The target is the KH-like domain of the GTPase Der from Parasynechococcus marenigrum.

Target sequence: RRVSTSVVNEVLKEALSWRSPPTTRGGRQGRLYYGTQVASRPPSFTLFVNDPKLFGDTYRRYVERQIREGLGFDGTPVKLYWRGKQ

Starting minibinder: MGNLSPEEKAAKAEEIAQRFVNLASDAEEAKNGVAEDPEKARRTVKRVKKEMGEAFAEAQELEDEHFLRVLRKMIKMIRETRRKAKELLAAQ

Co-folded model of the target and the binder:
């Protein structure tokens, strides 16, 4: 099943409004700019961020859960690709 | 340009999004590196403005209003980062 990019980004915006990424000791905070679905089997999403290292495992699991629940993929593994500067 | 398939438009949007991610990072690095190398920071601030305009013009051709709204938010953030870098450069 494919989900529109605008719906994906609405779910991401809501998730970030509820729980912001943690700020590092140096004062840097993760920023998630844009997400889009890149595959359907399994549902896979690319998330464009400032720096993937600022998104620790706990926060990544939170976003993963929000995507699964918010986009109706309950009981389905979803895959997230976190992309920063290249 | 109006002949791109939905898949080709999506791939182009991802390419443009990556360019904006890189530009946001470059602006932040310029701001943070002003004291170490002000001339590099000046060059980067100028290049980011130019490349951001070029990438946004390409994005307009996709005719994807949602994507443009995302990019405008990124442009606002990058402009603010550039402004802070320019303030630091003026204080050198």
């Amino acid at each position: 099943r494919r989900v529109s990019t605008s719906v994906v980004n609405e779910v991401l915006k809501e998730a970030l409004s509820w729980r912001s990424p943690p700020t590092t000791r140096g004062g840097r905070q993760g920023r998630l700019y844009y997400g889009t679905q890149v595959a359907s089997r399994p549902p896979s999403f690319t998330l464009f961020v400032n720096d993937p290292k600022l998104f620790g495992d706990t926060y990544r699991r939170y976003v993963e859960r929000q995507i699964r629940e918010g986009l109706g993929f309950d009981g389905t593994p979803v895959k997230l690709y976190w992309r920063g500067k290249q | 340009m109006g002949n791109l398939s939905p898949e080709e438009k999506a791939a182009k949007a991802e390419e443009i999004a990556q360019r904006f991610v890189n530009l946001a990072s470059d602006a932040e690095e310029a701001k943070n590196g002003v004291a170490e190398d002000p001339e590099k920071a000046r060059r980067t601030v100028k290049r980011v403005k130019k490349e951001m305009g070029e990438a946004f013009a390409e994005a307009q051709e996709l005719e994807d209003e949602h994507f443009l709204r995302v990019l405008r938010k990124m442009i606002k953030m990058i402009r603010e980062t550039r402004r802070k870098a320019k303030e630091l450069l003026a204080a050198q």

Every structure and outcome here comes from computing and comparing models, not from measurement.

The first step is Gln18→Arg/Phe67→Tyr. The binder's Gln18, on helix 1, hydrogen-bonds to the target's Arg83 and Gly84 backbone and touches its Gln86; Phe67, on helix 3, rests against target Tyr34. The variant is predicted to lose much of its affinity. No reliable complex emerges, so the starting design remains the incumbent, the best so far. Arginine may be repelled by Arg83, though either replacement could be responsible.

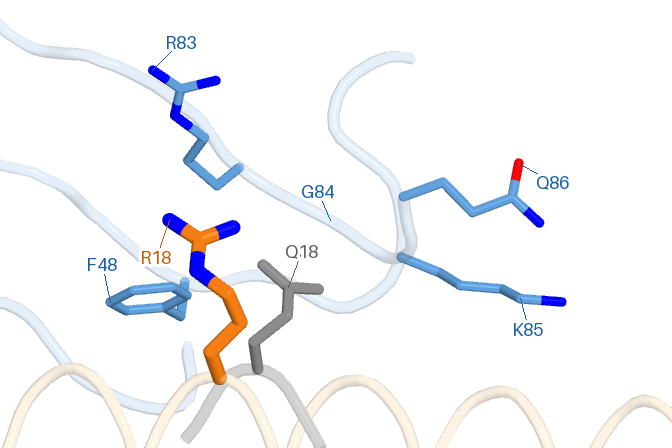
Gln18→Arg near target Phe48, Arg83 and Gly84, with the old side chain gray, the new one orange and target residues blue. These views use one predicted model apiece and draw its polar contacts as dashes; the discussion ignores those that don't recur across predictions.

Gln18→Ser/Phe67→Gly shrinks the same two residues. All told, this variant binds far more weakly in the model and finds no dependable placement. Serine is probably too short for glutamine's hydrogen bonds, while glycine removes an aromatic ring and tends to loosen helices.

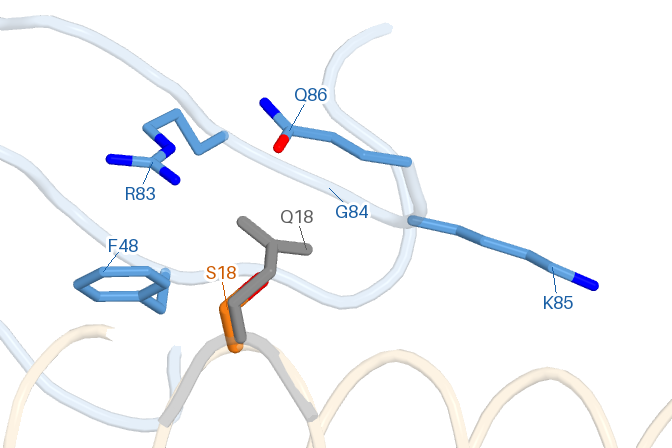
Gln18→Ser, overlaid on the incumbent's pose, near target Arg83, Gly84 and Gln86.

Next comes Asn22→Gln/Lys73→Pro. Asn22, on helix 1, touches target Lys85 and hydrogen-bonds to the Gln86 backbone; Lys73, on helix 3, sits near the target's like-charged Lys13. The predicted consequence for complex formation is a large loss. The binder docks differently, with Pro73 against target Phe48 and Gln22 lacking a steady partner. Proline may distort helix 3, since it cannot donate a backbone hydrogen bond.

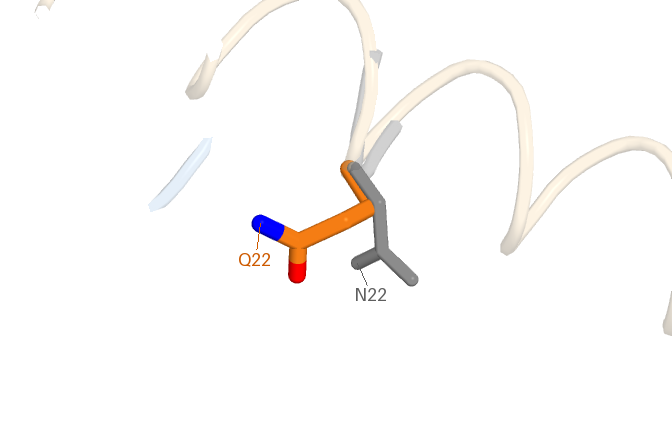
Asn22→Gln, with the old binder overlaid on the new pose and no target residue close enough to draw.

Gln18→Ile/Met74→Lys changes the hydrogen-bonding glutamine and a helix 3 methionine that lies against target Tyr33. Carrying both, the binder is expected to bind far worse than the incumbent. Its position is uncertain, but both replacements plausibly mismatch their surroundings: isoleucine's side chain cannot hydrogen-bond, and lysine brings charge to a nonpolar contact.

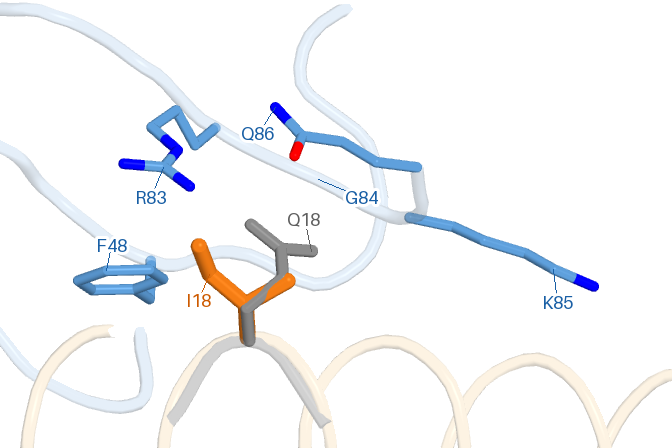
Gln18→Ile, overlaid on the incumbent's pose, near target Phe48, Arg83 and Gly84.

In Ala24→Met/Lys73→Tyr, the helix 1 alanine being replaced only grazes target Tyr33, and the lysine neighbors target Lys13. The variant is predicted to lose affinity. Met24 now leans on Tyr33 and Tyr73 brushes target Arg31, but the binder's Asn22 and His66 lose their packing against target Lys85 and Thr5, respectively. The added bulk may shift the binder, so that a local gain costs contacts elsewhere.

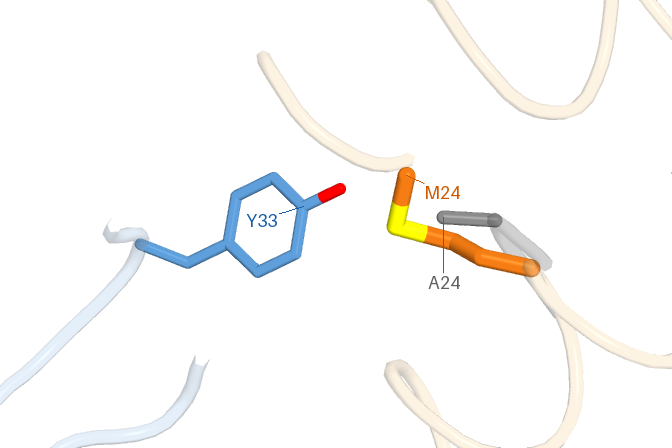
Ala24→Met beside target Tyr33.

Ala13→Val/Gln18→Ile alters a helix 1 alanine that skims target Tyr34, along with the glutamine that reaches target Arg83. Overall, modelled binding is far weaker, with no trustworthy arrangement of the chains. Lost hydrogen bonds at position 18 are again a plausible cause.

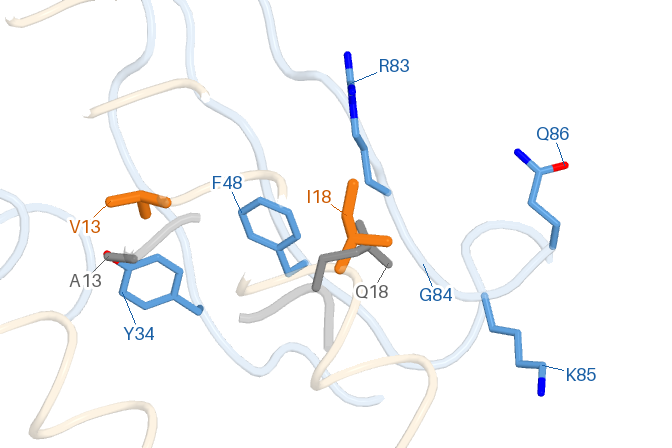
Ala13→Val/Gln18→Ile near target Tyr34, Phe48 and Arg83.

Val21→Ala/Glu29→Gln moves along helix 1. Val21 nestles among target Tyr33, Phe48 and Gly84, and Glu29 forms a salt bridge with target Lys85. The computed result is a large loss of binding, and the complex is poorly defined. Trimming valine probably leaves a hydrophobic gap, while neutral glutamine gives up the charge pairing.

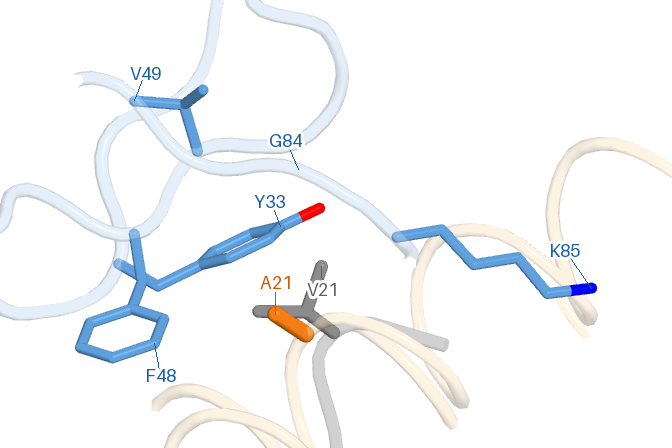
Val21→Ala among target Tyr33, Phe48 and Gly84.

Glu14→Tyr/Gln18→Ile pairs the isoleucine with a replacement one turn earlier, where Glu14 lies against target Thr36 and Phe48. With these, the binder is predicted to bind far worse than the incumbent and has no clear docking position. This says little about tyrosine, because variants with Ile18 also fare badly without it.

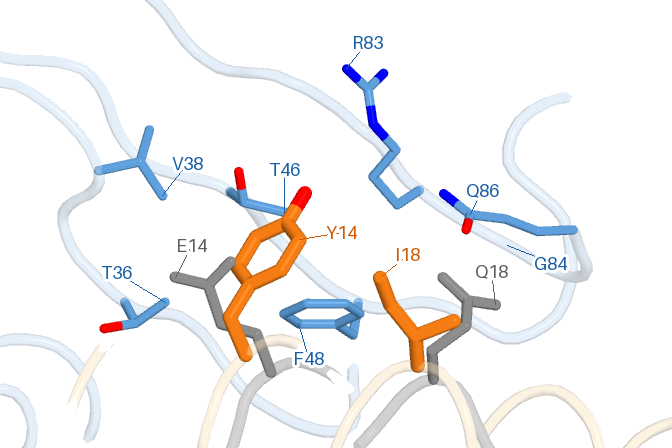
Glu14→Tyr/Gln18→Ile near target Thr36, Phe48 and Arg83.

Ala17→Pro/Phe67→Tyr changes two residues that touch target Tyr34; Ala17, on helix 1, also meets target Phe48. Affinity is expected to fall sharply. There are no reliable contacts to inspect, but a proline within the helix is a reasonable suspect, and tyrosine's added hydroxyl may contribute.

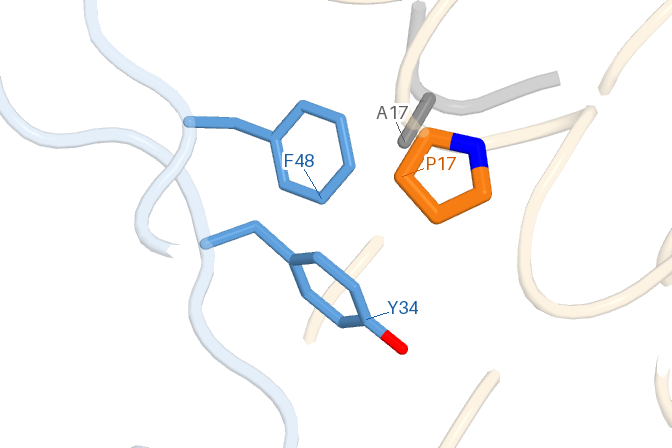
Ala17→Pro beside target Tyr34 and Phe48.

Gln18→Asn/Glu29→Asp shortens the partners of target Arg83 and Lys85 by one carbon each. Taken together, the replacements greatly weaken predicted binding and leave the pose unresolved. The functional groups are unchanged, which suggests that reach matters, or that these shorter residues support the helix less well.

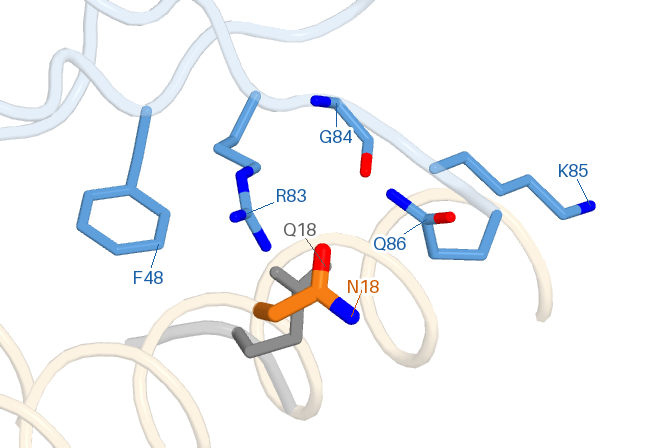
Gln18→Asn near target Arg83, Gly84 and Gln86.

Glu14→Tyr/Asn22→Gln revisits the glutamate beside target Thr36 and Phe48 and the asparagine beside target Lys85 and Gln86. The modelled effect on binding is a large loss, with no convincing complex. A rigid ring may fit poorly at position 14, or the longer amide at 22 may miss its backbone partner.

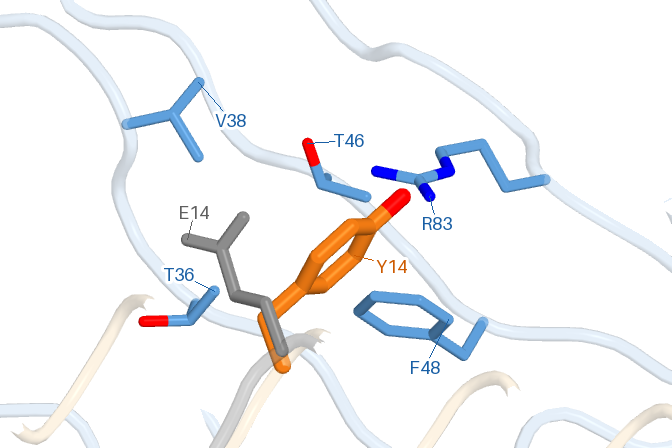
Glu14→Tyr, overlaid on the incumbent's pose, near target Thr36, Val38, Thr46 and Phe48.

Gln18→Ile/Met77→Arg replaces the hydrogen-bonding glutamine and a helix 3 methionine resting on target Arg31 and Tyr33. So altered, the binder is expected to bind far worse than the incumbent, still the starting design. It cannot be placed reliably. Besides the likely cost of losing Gln18, the new arginine may repel Arg31.

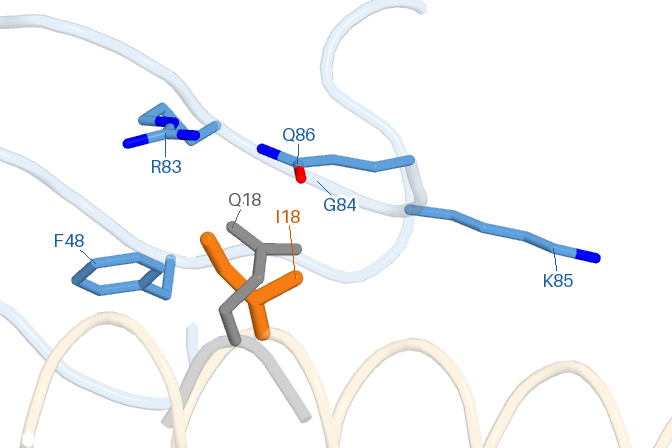
Gln18→Ile near target Phe48, Arg83 and Gln86.

Ala10→Lys/Met77→Glu changes that same methionine and a helix 1 alanine with no lasting target contact. The variant is predicted to gain a great deal of affinity and becomes the incumbent. Glu77 keeps the packing against target Arg31 and Tyr33, adding a salt bridge to the former and a hydrogen bond to the latter. Lys10 hydrogen-bonds to the backbone of target Gln37, despite lying near the target's positive Arg2, while binder His66 slips off target Thr5. The new polar contacts probably explain the gain, but neither replacement can be credited alone.

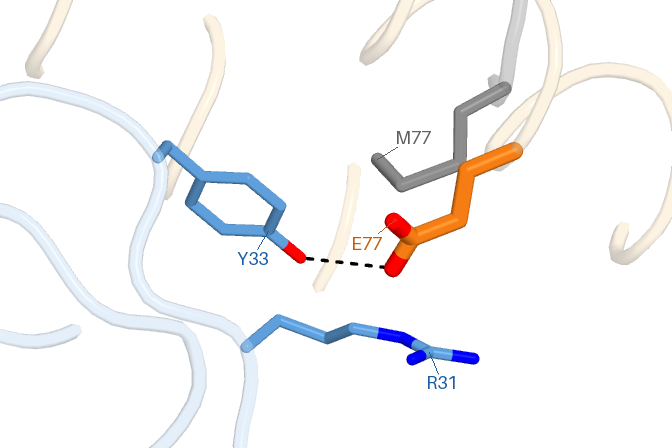
Met77→Glu beside target Arg31 and Tyr33.

On this new background, Ala17→Val/Phe67→Val enlarges the residue touching target Tyr34 and Phe48 and shrinks another that touches Tyr34. All told, predicted binding is about the same, and the incumbent stays. Both valines keep their predecessors' partners, and binder Glu14 picks up packing against Phe48 that the incumbent lacks. These sites seem to tolerate some change in nonpolar size, at least together.

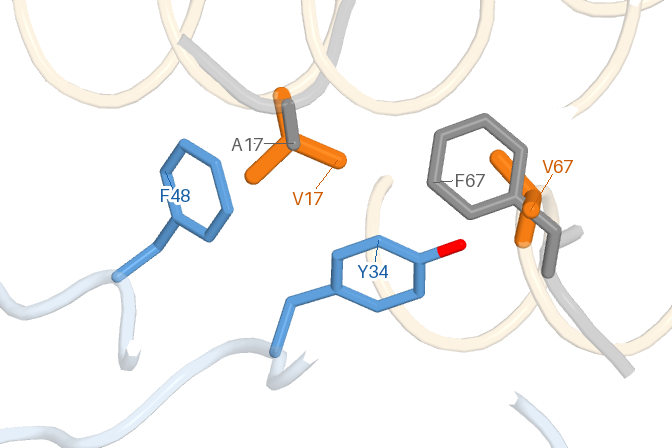
Ala17→Val/Phe67→Val beside target Tyr34 and Phe48.

Lys10→Ser/Asn22→Gln replaces two residues that hydrogen-bond to the target's backbone, at Gln37 and Gln86 respectively. The predicted consequence is a large loss of binding, without a settled pose. Serine may fall short of Gln37, although Gln22 is also suspect, since every variant carrying it has fared badly.

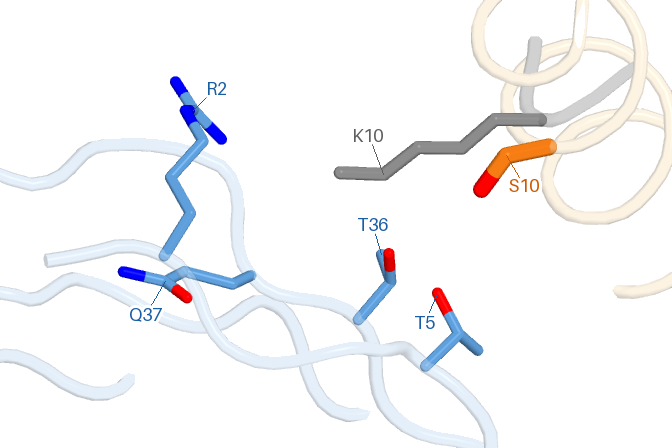
Lys10→Ser, overlaid on the incumbent's pose, near target Arg2, Thr36 and Gln37.

Ala17→Ser/Gln18→Ser changes neighbors that both touch target Phe48 in the incumbent. Ala17 also meets target Tyr34, while Gln18 contacts target Gln86 and hydrogen-bonds to the Gly84 backbone. Carrying two serines, the binder is computed to bind far worse, and its placement is doubtful. A hydroxyl may suit the aromatic patch poorly, and Ser18 probably lacks reach.

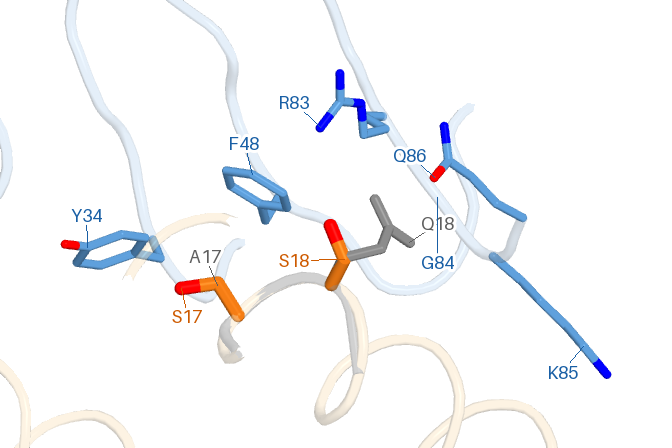
Ala17→Ser/Gln18→Ser, overlaid on the incumbent's pose, near target Tyr34, Phe48 and Gly84.

Then comes Glu14→Met/His66→Phe. In the incumbent, Glu14 touches and hydrogen-bonds to target Thr36, and His66, on helix 3, lies against target Ser6 and Asn9. The variant is predicted to gain affinity and takes over as incumbent. Met14 spreads across the target's strand residues Thr36, Val38, Thr46 and Phe48, and Phe66 covers Thr5, Ser6 and Asn9 on a target helix. Broader nonpolar packing from one or both apparently outweighs the loss of binder Glu77's contacts with target Tyr33.

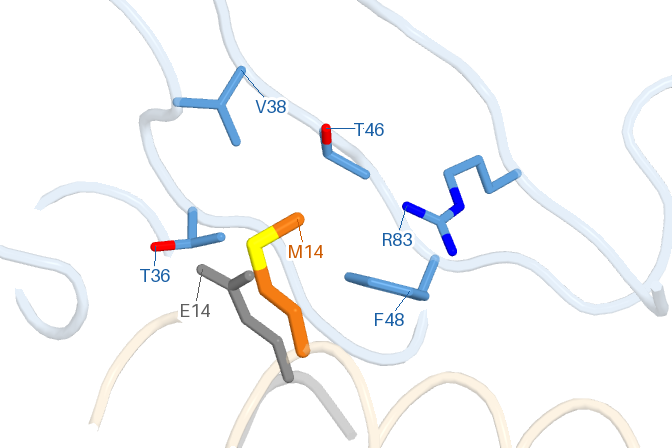
Glu14→Met near target Thr36, Val38, Thr46 and Phe48.

The best design overall carries Ala10→Lys/Glu14→Met/His66→Phe/Met77→Glu. It is predicted to bind far better than the start, with a confidently modelled interface.

Final sequence: MGNLSPEEKKAKAMEIAQRFVNLASDAEEAKNGVAEDPEKARRTVKRVKKEMGEAFAEAQELEDEFFLRVLRKMIKEIRETRRKAKELLAAQ

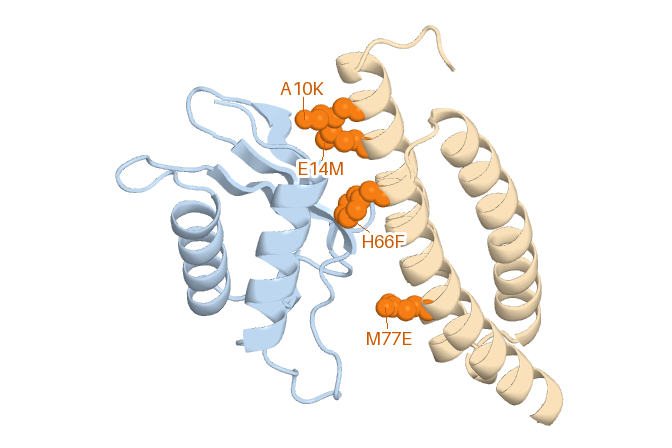
The whole final complex, with the target pale blue, the binder pale orange and side chains that differ from the start as orange spheres.

For this target, the predictions favor a nonpolar center: binder Ala17, Val21, Phe67, Val70 and Met74 covering the target's Tyr33, Tyr34 and Phe48, with paired valines tolerated at 17 and 67. They favor extending that surface with flexible methionine at 14 together with aromatic phenylalanine at 66.

Around the center, they favor polar side chains of suitable length and charge. Binder Gln18 and Asn22 hydrogen-bond to the target's stretch from Arg83 to Gln86, and binder Asp26 and Glu29 pair with its Lys85. Glutamate at 77, facing target Arg31, is favored together with lysine at 10, reaching the target's Gln37 backbone.

The predictions argue against replacing Gln18, lengthening Asn22, trimming Val21, altering Glu29, placing positive charge at 74 or 77, adding bulk at 24 and 73, or introducing proline or glycine into the contacting helices. Because every replacement comes with a partner, each warning is an inference, best supported for Gln18.